The target is 50S ribosomal protein L29, with the sequence: MHQQIKTFEEELKTIVDVCDGKIKEYKALLEEYQMIKGSALSLLNLNHNTKKRVVSLIDALKQIKYALYSLTEKERKYEDEN

The starting minibinder has the sequence: SPEEEGLSPKERFAFQRRKILESLLGRLELAEAQLEEMVAADEKNGMKELAERHKAVLRIVRRDIKKVKKKLA

Structure prediction before any mutation:
Amino acid sequence: MHQQIKTFEEELKTIVDVCDGKIKEYKALLEEYQMIKGSALSLLNLNHNTKKRVVSLIDALKQIKYALYSLTEKERKYEDEN
Amino acid sequence: SPEEEGLSPKERFAFQRRKILESLLGRLELAEAQLEEMVAADEKNGMKELAERHKAVLRIVRRDIKKVKKKLA
Repeated sequence: MHQQIKTFEEELKTIVDVCDGKIKEYKALLEEYQMIKGSALSLLNLNHNTKKRVVSLIDALKQIKYALYSLTEKERKYEDEN
Repeated sequence: SPEEEGLSPKERFAFQRRKILESLLGRLELAEAQLEEMVAADEKNGMKELAERHKAVLRIVRRDIKKVKKKLA
């Protein structure tokens, strides 16, 4: 009975040591995952802001181009009538 | 507009064209500054292909700035 209890305690201590090693390993993996996720979110935000700026620029240039085209057509019509 | 009073129709067209070109120049100069910021951000974040695409547009914008400045001179 006493020797069986000692053997059982040694097996339980071995299980505890294995769990401690796994906890340490999984904590390191979790930290690496959080780093990768943070980097991906930063790149997503950069690309979204870039797209927004480019679309705004395209829209502004279209409006100016339309104004010049419209003015040129008005001038041509005036010349044809006079 | 008060600035157009007393102008002939041809003078009005020239005045309005100049105002539109001045607006275009202002917008192009803003676009140049924004593209320079975007290139710097791309390079800082290792986005080499996007940086090169923005640089290609930046060359076009700079060329167009020169053209508009020449028309306004």

Every structure and outcome below reflects a computational prediction of the interface rather than a laboratory measurement.

The starting sequence serves as the template, meaning the best design so far. The first design mutates it with F13E and Q16L. Binder F13 rests against target L71, K74, E75 and Y78, and binder Q16 also touches L71. Our calculations indicate that the pair disfavors complex formation. No reliable pose emerges, but a glutamate would plausibly lose the ring's packing and repel target E75.

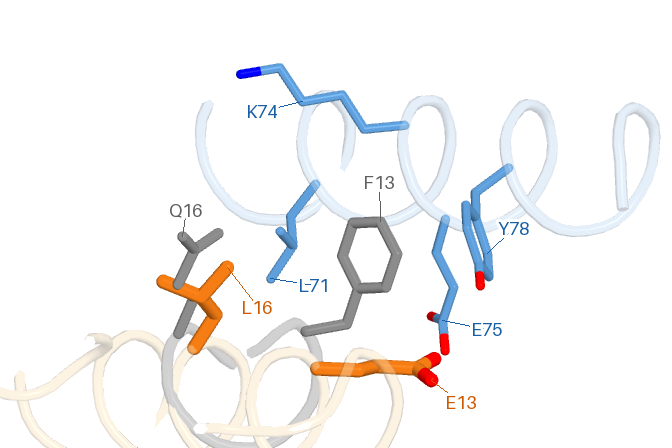
F13E and Q16L on the template's pose near target L71, K74, E75 and Y78, with old side chains gray, new ones orange and target residues blue. The close-ups each come from a single predicted structure, whose polar contacts are dashed; the discussion ignores those that don't recur across predictions.

K10L, L21F and S23R replace binder residues that only graze target Y78, L68 and I64, respectively. The predicted interaction keeps roughly the template's strength, and the mutations are not retained. Their placement is uncertain, though such marginal contacts may leave little to lose.

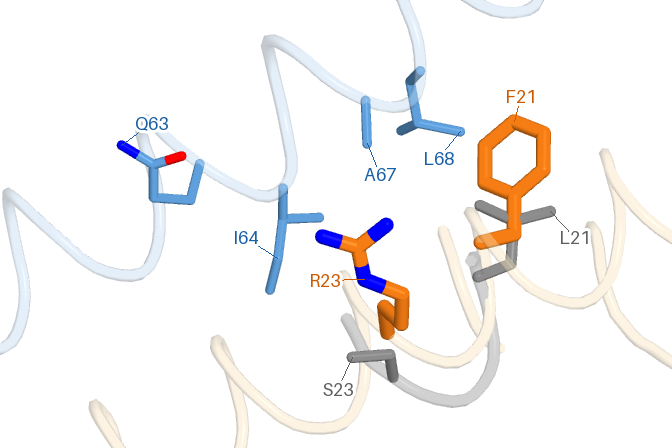
L21F and S23R on the template's pose near target Q63, I64, A67 and L68.

Q16R and H54F alter a glutamine lying against target L71 and a second-helix histidine that brushes target T50 and V54. The computed verdict is worsened binding. Without a dependable model of the complex, contacts cannot explain why.

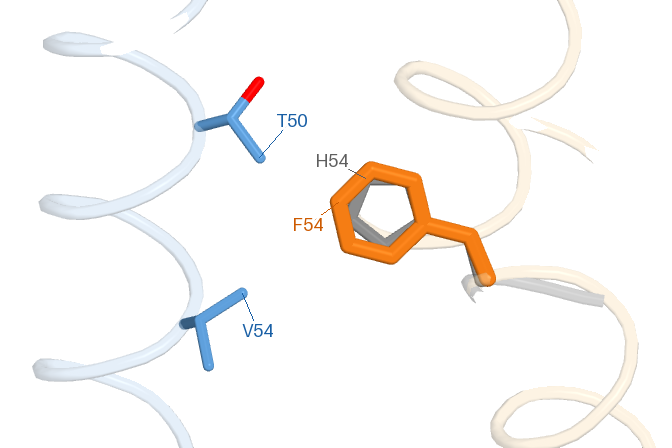
H54F on the template's pose near target T50 and V54.

F13Y adds a hydroxyl to the ring beside target L71 and Y78, while A31W enlarges an alanine touching target L57. With the template as the baseline, the pair lowers predicted affinity. The new contacts are unresolved; either the hydroxyl or the bulky indole may be hard to accommodate.

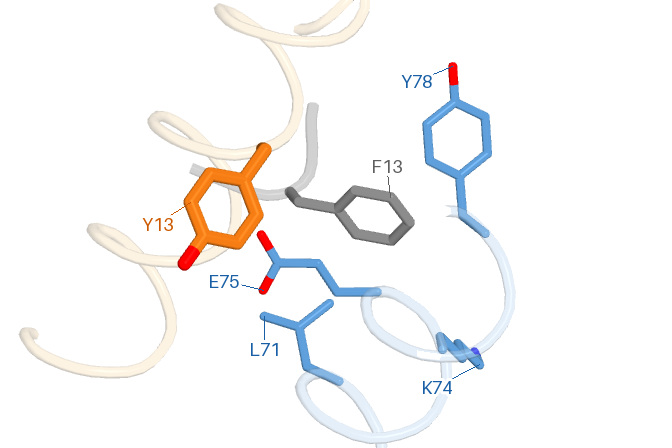
F13Y on the template's pose near target L71, K74, E75 and Y78.

K10A, Q16M and N45M make three polar positions nonpolar. The lysine skims target Y78, while the two amides meet target L71 and L46. The combination is likely detrimental to binding relative to the template. It yields no trustworthy pose, but suggests that hydrophobicity alone is insufficient at these sites.

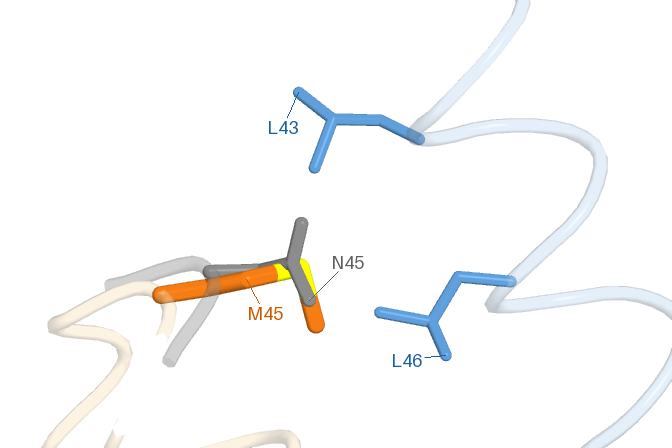
N45M on the template's pose near target L43 and L46.

E4K reverses a binder loop charge that has no lasting target contact, and accompanies Q16R and H54F, at the sites facing target L71 and target T50 and V54. Calculations indicate that this design disfavors complex formation. Its geometry is undetermined, and E4K apparently fails to rescue the other two mutations.

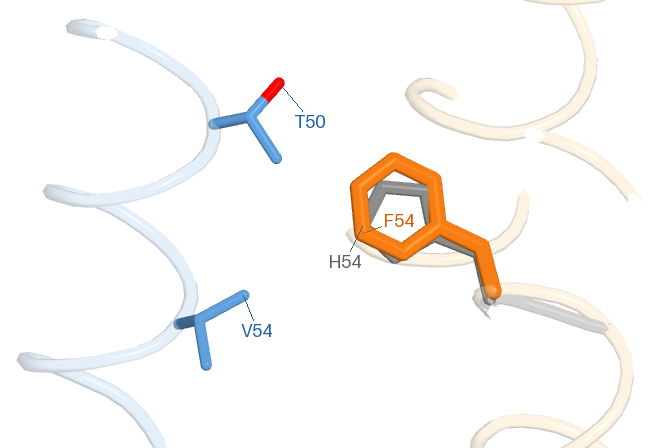
H54F overlaid on the template's pose beside target T50 and V54.

F13W expands the ring beside target L71 and Y78, and L24K replaces a leucine packed against target I64. The modelled interaction loses strength against the template. No pose is convincing, although a charge against isoleucine or an oversized ring could each be costly.

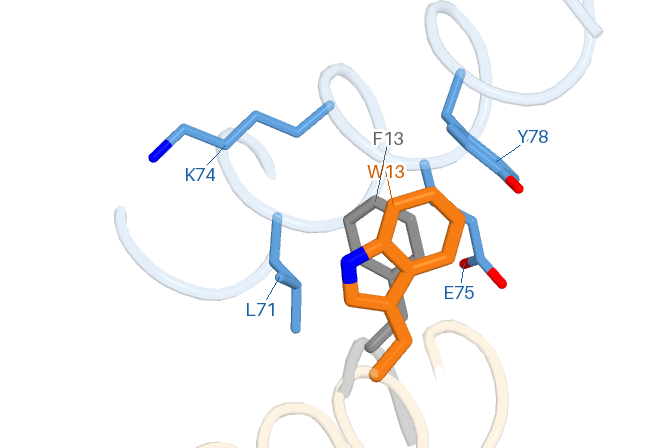
F13W on the template's pose near target L71, K74, E75 and Y78.

P9L and M47N affect opposite ends of the interface, where binder P9 meets target Y78 and binder loop residue M47 meets target L43 and L46. The predicted verdict is poorer binding. New contacts cannot be assigned, but a short, polar asparagine probably covers leucines less well than methionine does.

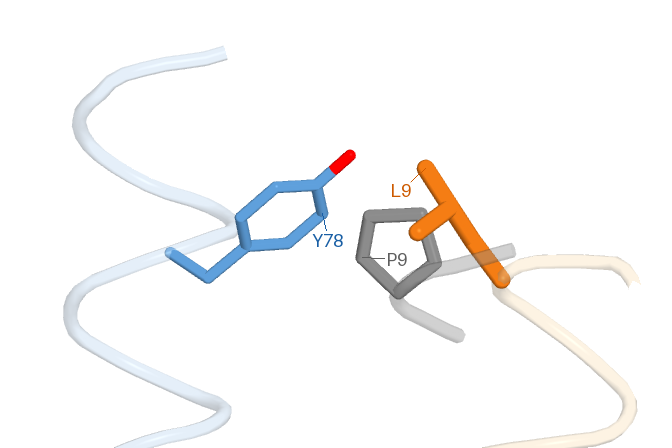
P9L on the template's pose near target Y78.

F13A removes the ring beside target Y78, L24H changes the partner of target I64, and L50F enlarges a residue in faint contact with target N47 and T50. Against the template, expected affinity falls. The pose is unreliable, but losing two hydrophobic side chains from the first helix is a plausible cause.

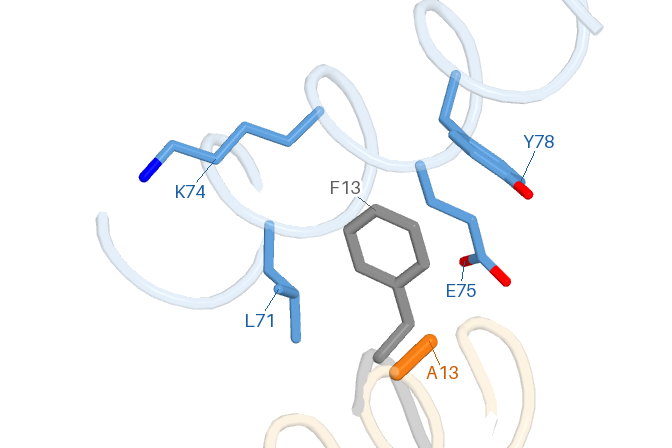
F13A on the template's pose near target L71, K74, E75 and Y78.

F13W and N45H enlarge the binder residues beside target Y78 and L46, respectively. Together they are predicted to be detrimental to binding. No firm pose results. Both designs containing F13W fare worse, which may reflect a poor fit for tryptophan, though neither isolates it.

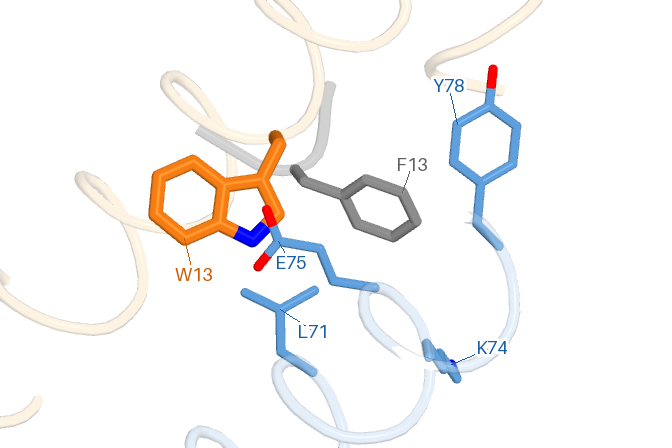
F13W overlaid on the template's pose beside target L71, K74, E75 and Y78.

F13H and M47N add polarity where phenylalanine meets target L71 and Y78 and methionine meets target L43 and L46. Our calculations indicate that they disfavor association, so the starting sequence remains the template. The arrangement is again uncertain, but weaker nonpolar packing at either end could account for the result.

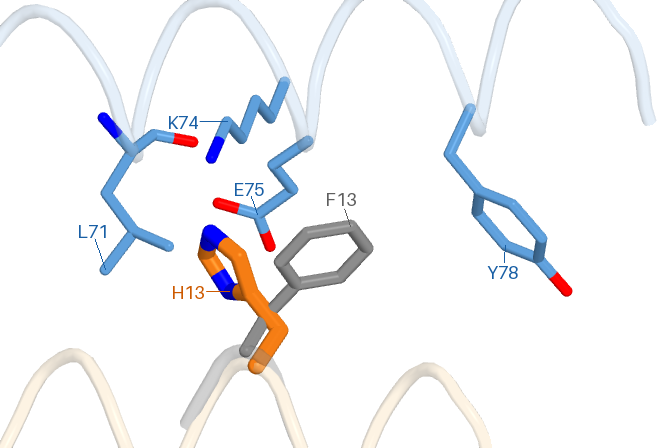
F13H on the template's pose near target L71, K74, E75 and Y78.

D42Y lies late in the binder's first helix, and L50S and I60S lie in its second. Neither D42 nor I60 touches the target consistently, and L50 only grazes target N47 and T50. The predicted interaction gains greatly in strength, and this design becomes the template. In a shifted pose, binder Y42 packs against target I36 and L43, while binder S50 hydrogen-bonds to target E32 and binder S60 to target K22 and E25. Binder L21, L24 and R27 gain target I15, C19 and L57, respectively, although some contacts disappear, including the hydrogen bond from binder R17 to target T72. Small hydroxyl side chains probably suit this charged stretch of target helix, while tyrosine covers a nonpolar patch. The credit belongs to the three mutations jointly.

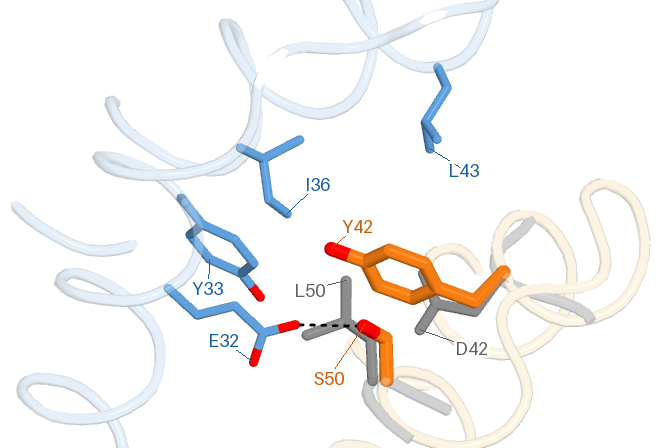
D42Y and L50S near target E32, Y33, I36 and L43, with the old binder laid onto the new pose.

L21I and A31M modify first-helix residues that now rest on target I15 and Y26. The computed verdict is improved binding, and both are carried forward. Binder I21 keeps target I15, while M31 reaches target K22, Y26 and L57. Binder L24 gains target I15 and V18, and binder L28 also meets V18. The flexible methionine may fill space between the target's helices that alanine leaves empty, though its effect is not separated from that of L21I.

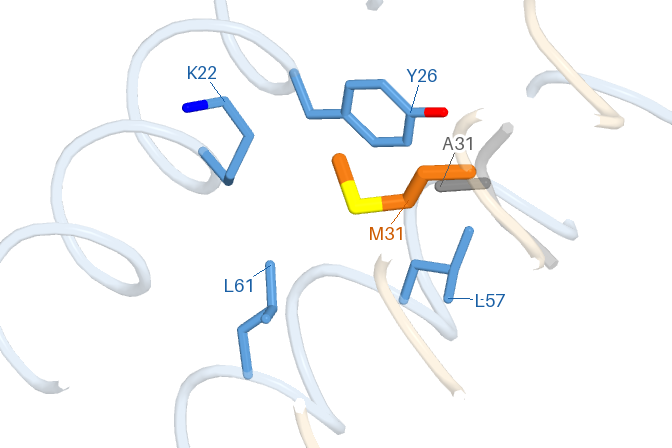
A31M near target K22, Y26, L57 and L61.

In the design combining M38A, R53D and S60I, the outgoing methionine contacts target Y33, L46 and T50, the arginine forms a salt bridge with target E32, and the serine hydrogen-bonds to target K22 and E25. Relative to the template, predicted affinity drops sharply, and the design is set aside. The pose moves: binder A38 scarcely reaches target T50, D53 pairs with target K22, and I60 has no stable partner. Packing against target F8 and I15 is also lost. The new salt bridge apparently cannot offset the missing packing and polar bonds.

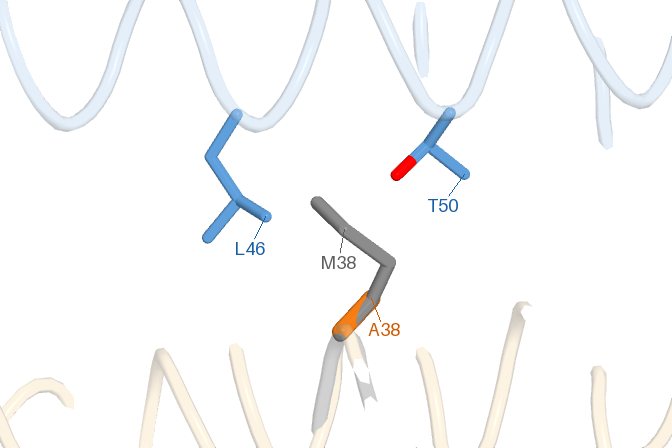
M38A near target L46 and T50, with the old binder laid onto the new pose.

R27N and N45A shorten an arginine lying across target L57 and A60 and an asparagine touching target L43. The pair is likely beneficial for binding and enters the template. Binder N27 retains target L57, binder A45, Y42 and M47 gather around target L44, and binder M31 adds target L61. Some packing against target V18 and L46 is given up. Smaller side chains may let the first helix settle more comfortably against the target's leucines.

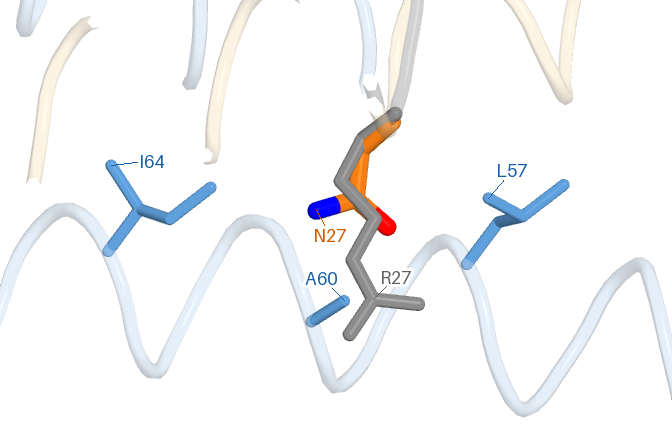
R27N near target L57, A60 and I64.

N27S and L28R change adjacent binder residues that contact target L57 and K22. Our calculations indicate that they strongly disfavor complex formation, and the template stands. Binder S27 only brushes target L57, A60, L61 and I64, while R28 stays against target K22. Binder Q34 gains a hydrogen bond to target T50, but binder I21 and L24 lose target I15, and M31 loses target K22. Repulsion between arginine and lysine, looser packing by serine, or both may be responsible.

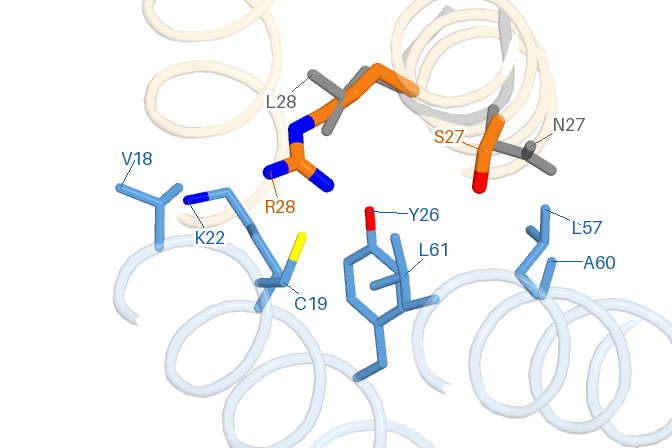
L28R and N27S near target V18, C19, K22, Y26, L57, A60 and L61.

The best design overall carries L21I, R27N, A31M, D42Y, N45A, L50S and I60S. It has a confidently modelled interface and is predicted to bind far better than the start. Its sequence is: SPEEEGLSPKERFAFQRRKIIESLLGNLELMEAQLEEMVAAYEKAGMKESAERHKAVLRSVRRDIKKVKKKLA

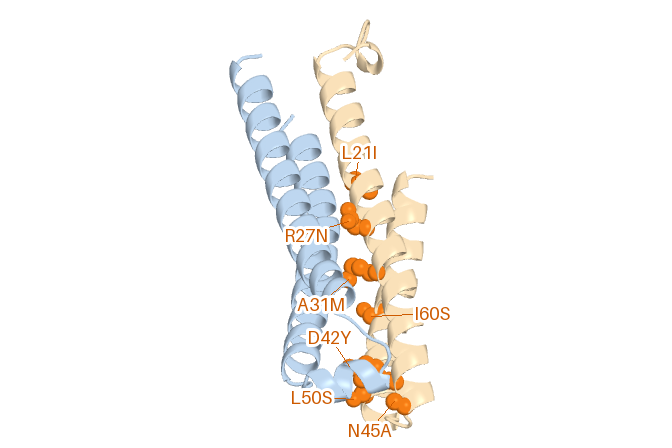
The whole final complex, with the target pale blue, the binder pale orange and side chains that differ from the start as orange spheres.

For this target, the predictions favor a long, largely nonpolar face on the binder's first helix. At one end, F13 lies against target L71, K74, E75 and Y78, beside a salt bridge from binder R17 to target E75. In the middle, aliphatic residues at binder positions 20, 21 and 24 cover target I15, C19, I64 and L68, with asparagine at 27 and a flexible methionine at 31 spanning target Y26 and L57. At the other end, binder M38 meets target T50, while tyrosine at 42, alanine at 45 and methionine at 47 surround target L44. On the second helix, the predictions favor polar partners for target K22, E25 and E32, supplied by binder S50, R53, S60 and D64.

The predictions disfavor designs that replace binder F13, make positions 24 or 47 polar, put a positive charge at 28 beside target K22, or trim M38 while giving up R53 and S60. Because every mutation is tested alongside others, these preferences are firmer for the combinations than for any single residue.